# Minibinder mutations against a terpene synthase-like protein from Hylaeus volcanicus

Target sequence (possibly one domain of the protein): MSLFVKMFVRLLQLFSNCKEDFAHLITNINLYYQIRDDYFNLYHKEFTTDTNFADDISSGTFTFPVIHAIRNHPEDQQIIHILRRRTKDFYMKRYCIELLEQFGSFDYTRATLEEMDKQIREEIQRLGGNPLLVKCMDDLLDWKQ

Starting binder: RIVRIRLNFRSGDVLEWPVDMDSPKERRDLKMARLAFQAAMQGQLDDPDVQQVLRAFGEALRQ

The predicted pose of the binder on its target:
Amino acid sequence: MSLFVKMFVRLLQLFSNCKEDFAHLITNINLYYQIRDDYFNLYHKEFTTDTNFADDISSGTFTFPVIHAIRNHPEDQQIIHILRRRTKDFYMKRYCIELLEQFGSFDYTRATLEEMDKQIREEIQRLGGNPLLVKCMDDLLDWKQ
Amino acid sequence: RIVRIRLNFRSGDVLEWPVDMDSPKERRDLKMARLAFQAAMQGQLDDPDVQQVLRAFGEALRQ
């Protein structure tokens, strides 16, 4: 779980007496940020052997794209098996990522991020607009590149 | 290098997070958290607890 989400879980708890609408907005931003982080950990346009390549697979973490694949292809146990091995092998992790791509899990993740970005911006507007927060969301569109 | 951000609120609550300032990802996460919190708390920026959060995050980022 990213440092951003860890911080905001606790901050939301302490500032929960803020307007209920703010609590909903921040919760959605936290979820968006976590899904974006899950995407960046797994999706690579080019495979490299850097030290943090797909670390979520090595830790056996069931992230957003993985959950989609497992739920939509319950007959295929390969992803679950790979995650349970907690492998550090580059080629086994690459194969897992290729399965996620084949199952459409990255397409689904991108569509989810796009829809959430739209909903978050609409919620910001309903709360009276917030140019600084819109700029933060603009910076968080870097997954589209 | 780990910087520990500690916040003590008027309620008596204490929050603490270790931040790896040598991690570009953690620095970016902290920067985004500060900006998002500042944005979420607009209209309440004179609250001492809000200012403590913003100041502590800003000080960590300058290191």

The site is mostly helical and hydrophobic. Target L3, F4, M7, F8, L11, L14 and F15 form its main surface, joined by target Y33, L132, L133, C136 and L140, with polar groups from target R10, R36, D37 and N130. The 63-residue binder meets it with two strands and two helices. Below, target residues are always marked as such, and all others are the binder's.

All structures and outcomes are computed, not measured, with each effect drawn from a comparison of predicted interfaces.

## Strand 2 beside target R10

Computed against the starting design, L15->A is strongly positive for binding. L15, on strand 2, lies against target R10 and L14, which alanine hardly reaches. In exchange, the V14 backbone gains a hydrogen bond to target R10, and W17 settles against the same arginine. The smaller side chain probably makes room for these interactions, outweighing the helix 1 contacts lost with target L132 and C136. This variant becomes the running best, the base for further mutations.

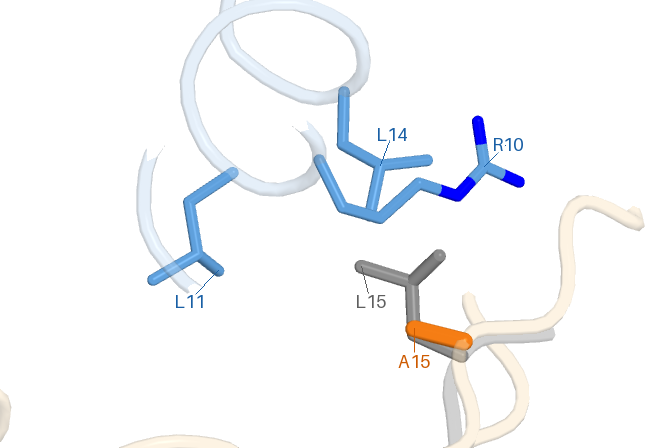
L15->A beside target R10, L11 and L14, with the old side chain in gray, the new one in orange and target residues in blue. In every panel, a dashed line is a polar contact in that particular model; the text counts only contacts that most of the models share.

## Helix 1 and its surroundings

Predicted binding of the target after R28->E remains comparable to the running best. R28, on helix 1, has no stable partner, and glutamate only grazes target Y33. The charge reversal probably matters little because neither side chain is much involved in the interface. R28 stays.

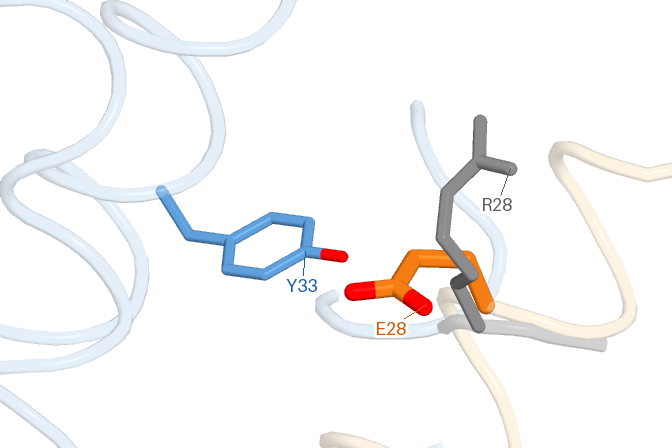
R28->E with target Y33.

Against the target, the E26->F + F37->L + F57->Y form is predicted to perform far worse than the running best. Beforehand, E26 touches target L3, F37 covers target F8, L11 and F15, and F57 on helix 2 meets target M7 and L11. The variant cannot be placed reliably, so its contacts are unknown. Shrinking one aromatic side chain and adding a hydroxyl to another may disrupt the hydrophobic face, but no single mutation can be blamed.

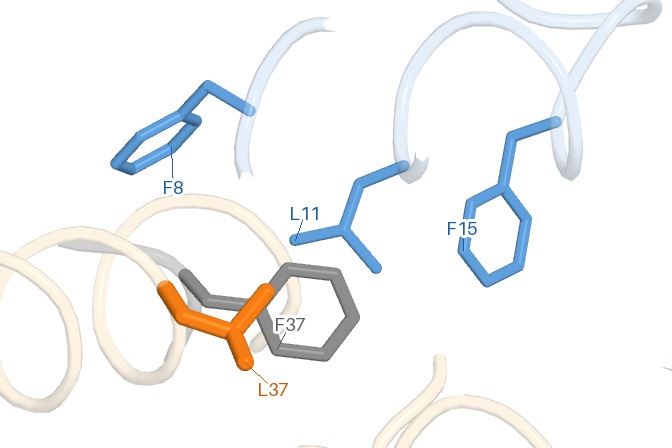
F37->L with target F8, L11 and F15.

The Q44->H variant's engagement with the target is expected to fade relative to the running best. Q44, in the loop after helix 1, brushes target C18, while histidine finds no lasting partner. A40 also leaves target F22, and R28 comes near the like charge of target R36. The cost may therefore be indirect, and the variant is dropped.

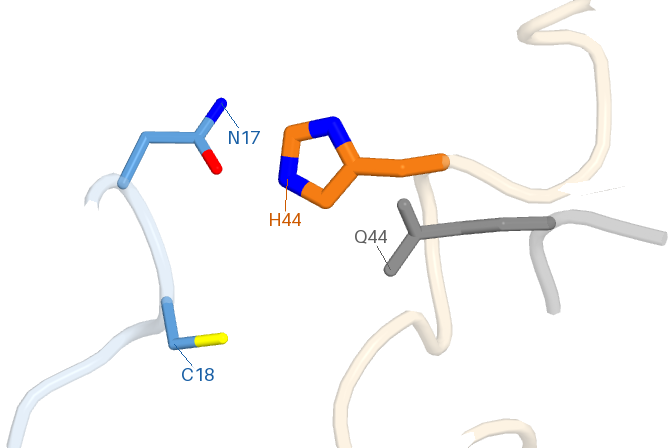
Q44->H with target N17 and C18.

The binder with K25->R is a far weaker predicted hit than the running best. K25, on helix 1, forms a salt bridge with target D37. Arginine keeps the charge but scarcely meets that aspartate, suggesting that its broader, longer side chain fits the geometry poorly. R28 again approaches target R36, and regained contacts with target L132 and C136 do not compensate. Lysine stays.

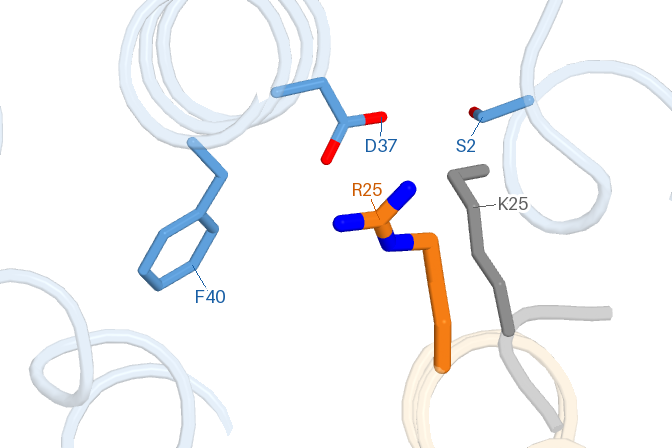
K25->R with target S2, D37 and F40.

With R28->L + K31->Y + Q44->N, the binder is modelled to hold the target far more loosely than the running best does. Two previously unengaged helix 1 positions now reach it, L28 resting on target Y33 and Y31 skimming target C136, while N44 gives up the faint contact with target C18. Meanwhile M32 loses target Y33, F37 loses target F8, and the A39 backbone loses its hydrogen bond to target N130. The new contacts seem to come at the expense of more useful ones, and the set is discarded.

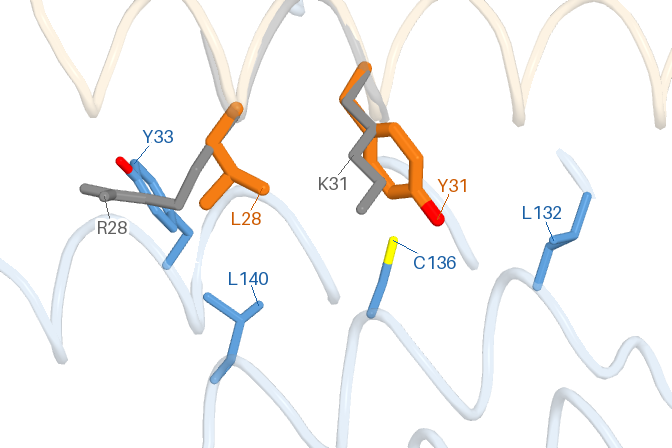
R28->L + K31->Y with target Y33, L132, C136 and L140, the old binder superimposed on the new pose.

## Strand 2 and the patch around target Y33

Computed against the running best, P18->D is negative for binding. Both proline and aspartate at this strand 2 position make only glancing contact with target L3, although A40 separates from target F22 elsewhere. The local contacts do not explain the result. P18 stays.

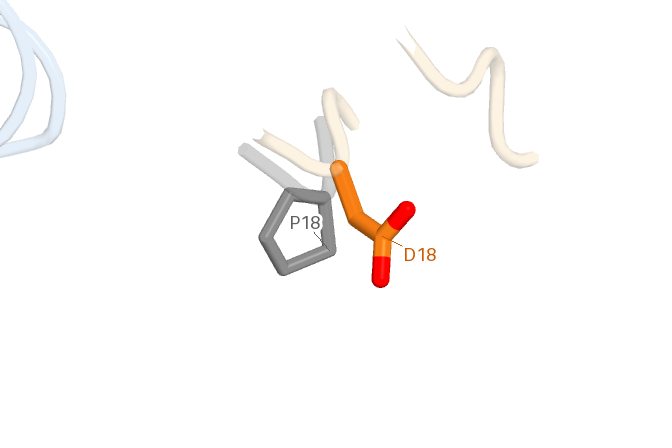
P18->D, with no target residue near enough to draw.

Predicted binding of the target after D13->E + M32->H + Q44->H improves. E13 keeps the contact D13 has with target L14 and adds a salt bridge to target R10, plausibly through its extra reach. H32 still lies against target F4, Y33 and L140, losing target C136 but adding a hydrogen bond to target Y33. H44 now hydrogen-bonds to the backbone of target C18.

The credit cannot be assigned to one mutation, and Q44->H alone is unfavorable. E26 loosens from target L3 and A40 again loses target F22, so the latter loss is not decisive by itself. All three mutations enter the running best.

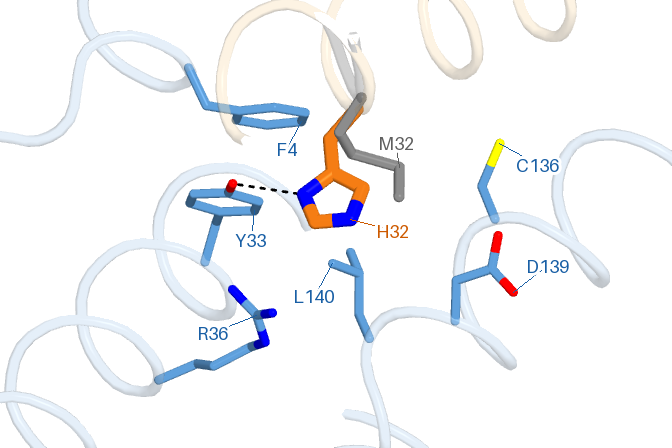
M32->H with target F4, Y33, R36, C136, D139 and L140.

## The face over target F4 and F8

Against the target, the D29->L + A33->V + F37->W form performs far worse than the running best in prediction. D29 hydrogen-bonds to target Y33 and the backbone of target L3, A33 sits against target F4 and F8, and F37 spans target F8, L11 and F15. No dependable bound arrangement emerges for the variant. Leucine cannot make the aspartate's hydrogen bonds, and the other two mutations may crowd the surface, but these effects cannot be separated. None is kept.

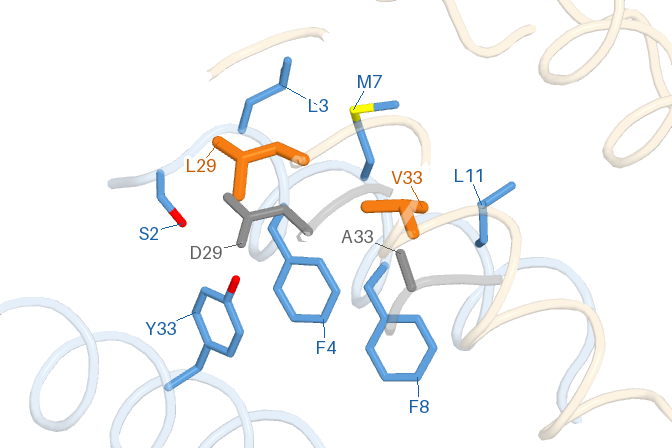
D29->L + A33->V with target L3, F4, M7, F8, L11 and Y33.

The F9->L + E26->L + A36->L variant's modelled engagement with the target fades sharply. L9, on strand 1, retains the phenylalanine's contacts with target L14 and F15, and L26 closes on target L3. L36 extends beyond target F4 and F8 to target I26 and I29. These contacts do not account for the drop, which shows that touching more of the target need not help. The running best is unchanged.

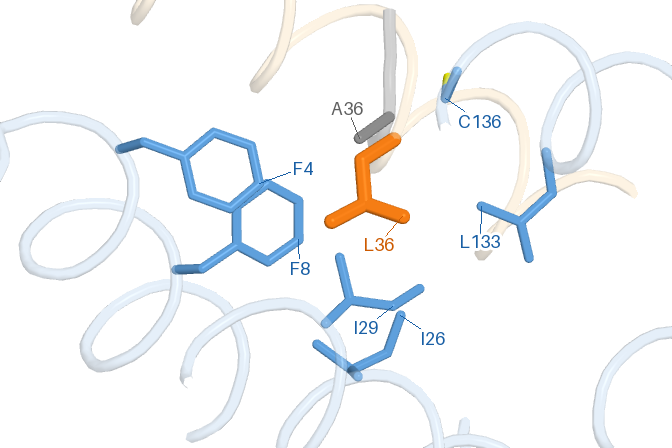
A36->L with target F4, F8, I26, I29, L133 and C136.

The binder with A40->H is a weaker computed hit than the running best. A40, late in helix 1, only just reaches target K19 and I26, whereas histidine leans on target L12 and F22. Contacts form elsewhere with target L3 and M7, but both A33 and F37 lose target F8. The polar ring may shift the helix off that phenylalanine, and the mutation is not kept.

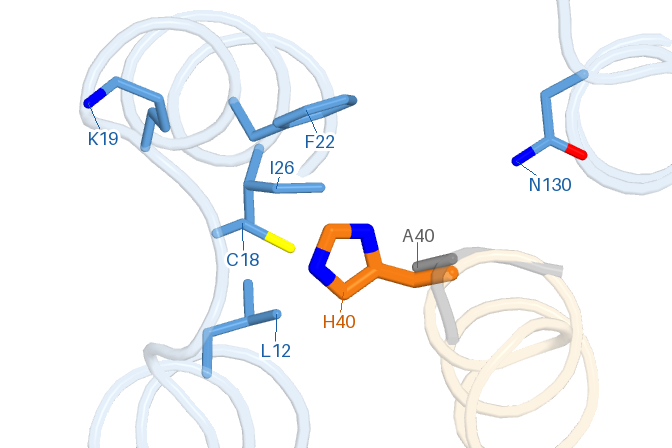
A40->H with target L12, C18, K19, F22, I26 and N130.

With W17->F + D29->E + A36->F, the binder is predicted to hold the target about as tightly as the running best does. F17 preserves the tryptophan's contacts with target M7, R10 and L11. E29 hydrogen-bonds to the backbone of target L3 and F4, but loses the bond to target Y33 and nears the negative charge of target D37. F36 keeps target F4 and F8 while adding target I29, L133, C136, M137 and L140, and A33 trades target F8 for target M7. Gains and losses may cancel. The set is not carried forward, though it suggests that position 36 can accommodate bulk.

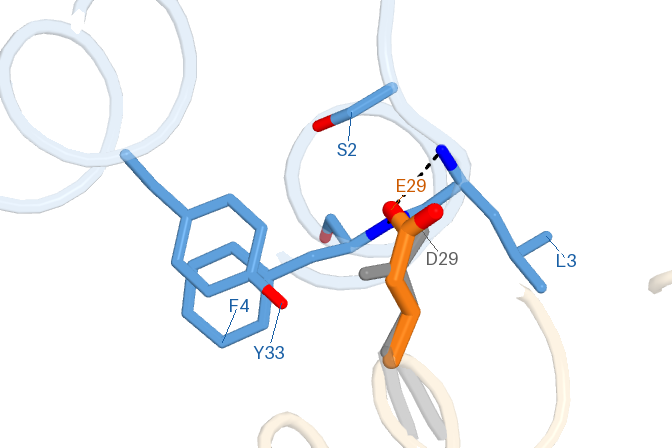
D29->E with target S2, L3, F4 and Y33.

## The strand backbone and the end of helix 1

Computed against the running best, V14->A is flat for binding. Either residue hydrogen-bonds to target R10 through its backbone, which probably explains why trimming the side chain has little effect. V14 stays.

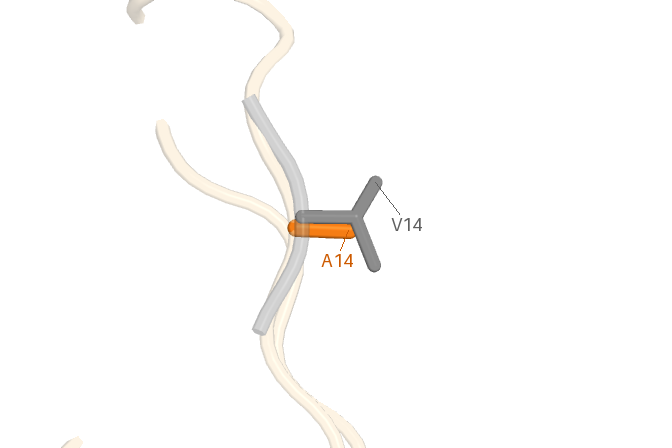
V14->A, with no target residue near enough to draw.

Modelled binding of the target after A40->I improves. Where alanine makes only marginal contact, isoleucine nestles against target F8, I26 and L133, and its backbone hydrogen-bonds to target K19. Unlike histidine, this branched aliphatic side chain appears to fill a hydrophobic recess without pulling its neighbors off target F8. I40 joins the running best.

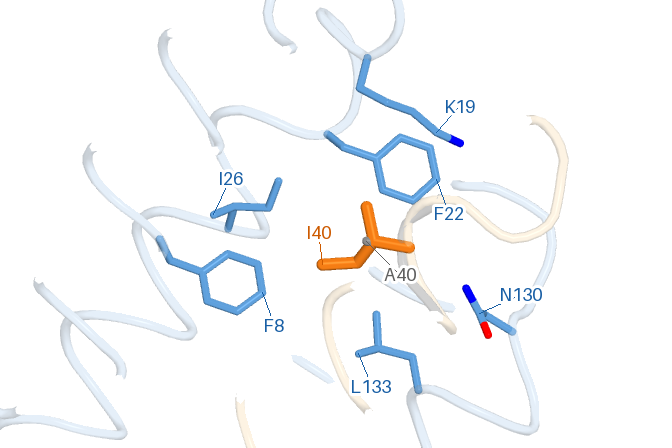
A40->I with target F8, K19, F22, I26, N130 and L133.

## Helix contacts near target D37 and F15

Against the target, the D29->Y form is expected to perform worse than the running best. Tyrosine lies along target S2, L3, Y33 and D37 and hydrogen-bonds to the last of these. However, the aspartate's hydrogen bonds to target L3 and Y33 disappear, as does the salt bridge between K25 and target D37. The new bond seems a poor substitute for that network, and D29 stays.

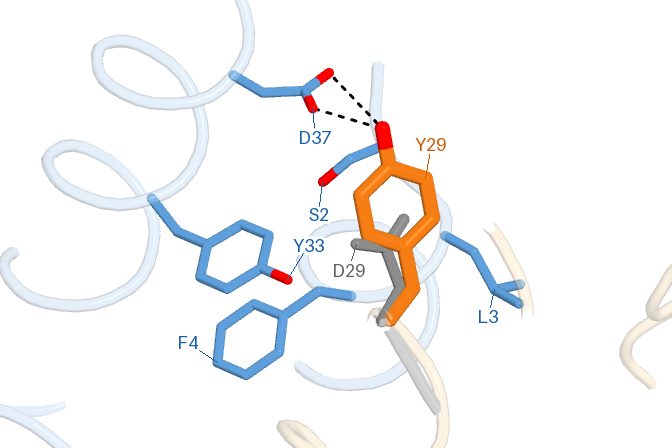
D29->Y with target S2, L3, F4, Y33 and D37.

The V53->D variant's predicted engagement with the target falls far below that of the running best. V53, on helix 2, rests against target L11 and F15, while aspartate meets target L14 instead. Some new contacts appear elsewhere, but F9 loses target F15, E13 loses target L14, and V14 loses its hydrogen bond to target R10. Burying a charge on a hydrophobic surface is costly and probably drives this rearrangement. V53 stays.

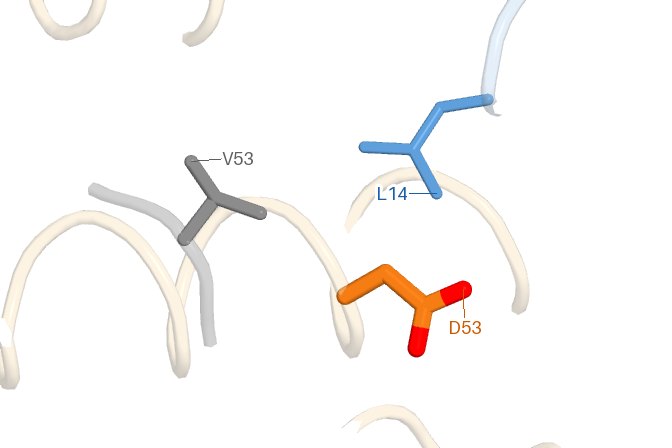
V53->D with target L14, the old binder superimposed on the new pose.

## The whole interface

The best design overall carries D13->E + L15->A + M32->H + A40->I + Q44->H. It is predicted to bind far better than the start, with a confidently modelled interface.

Final binder: RIVRIRLNFRSGEVAEWPVDMDSPKERRDLKHARLAFQAIMQGHLDDPDVQQVLRAFGEALRQ

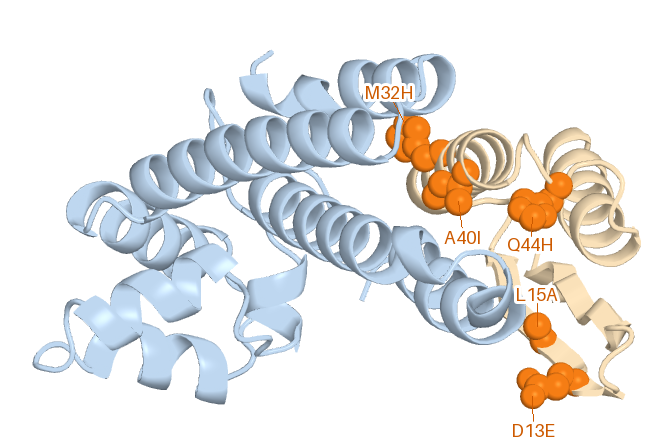
The final complex, with the target in pale blue, the binder in pale orange and side chains that differ from the start as orange spheres.

The predictions favor a hydrophobic center. F9, W17, F37, V53 and F57 cover target M7, L11, L14 and F15, while A33 and A36 sit over target F4 and F8. The clearest individual gains come from a small side chain at position 15, beside target R10, and a branched aliphatic one at position 40, against target F8, I26 and L133.

Around that center, they favor well-placed polar groups: lysine at 25 for target D37, a carboxylate at 29 for the backbone of target L3, and backbone hydrogen bonds from positions 14, 39 and 40. E13, H32 and H44, facing target R10, Y33 and C18 respectively, are supported only as a set.

They disfavor aspartate at 53 or 18, arginine at 25, tyrosine at 29, histidine at 40, and histidine at 44 on its own. Replacing F37 also looks risky, although that evidence comes only from combined mutations. Added bulk is best avoided wherever it displaces the packing on target F8 or the salt bridge to target D37.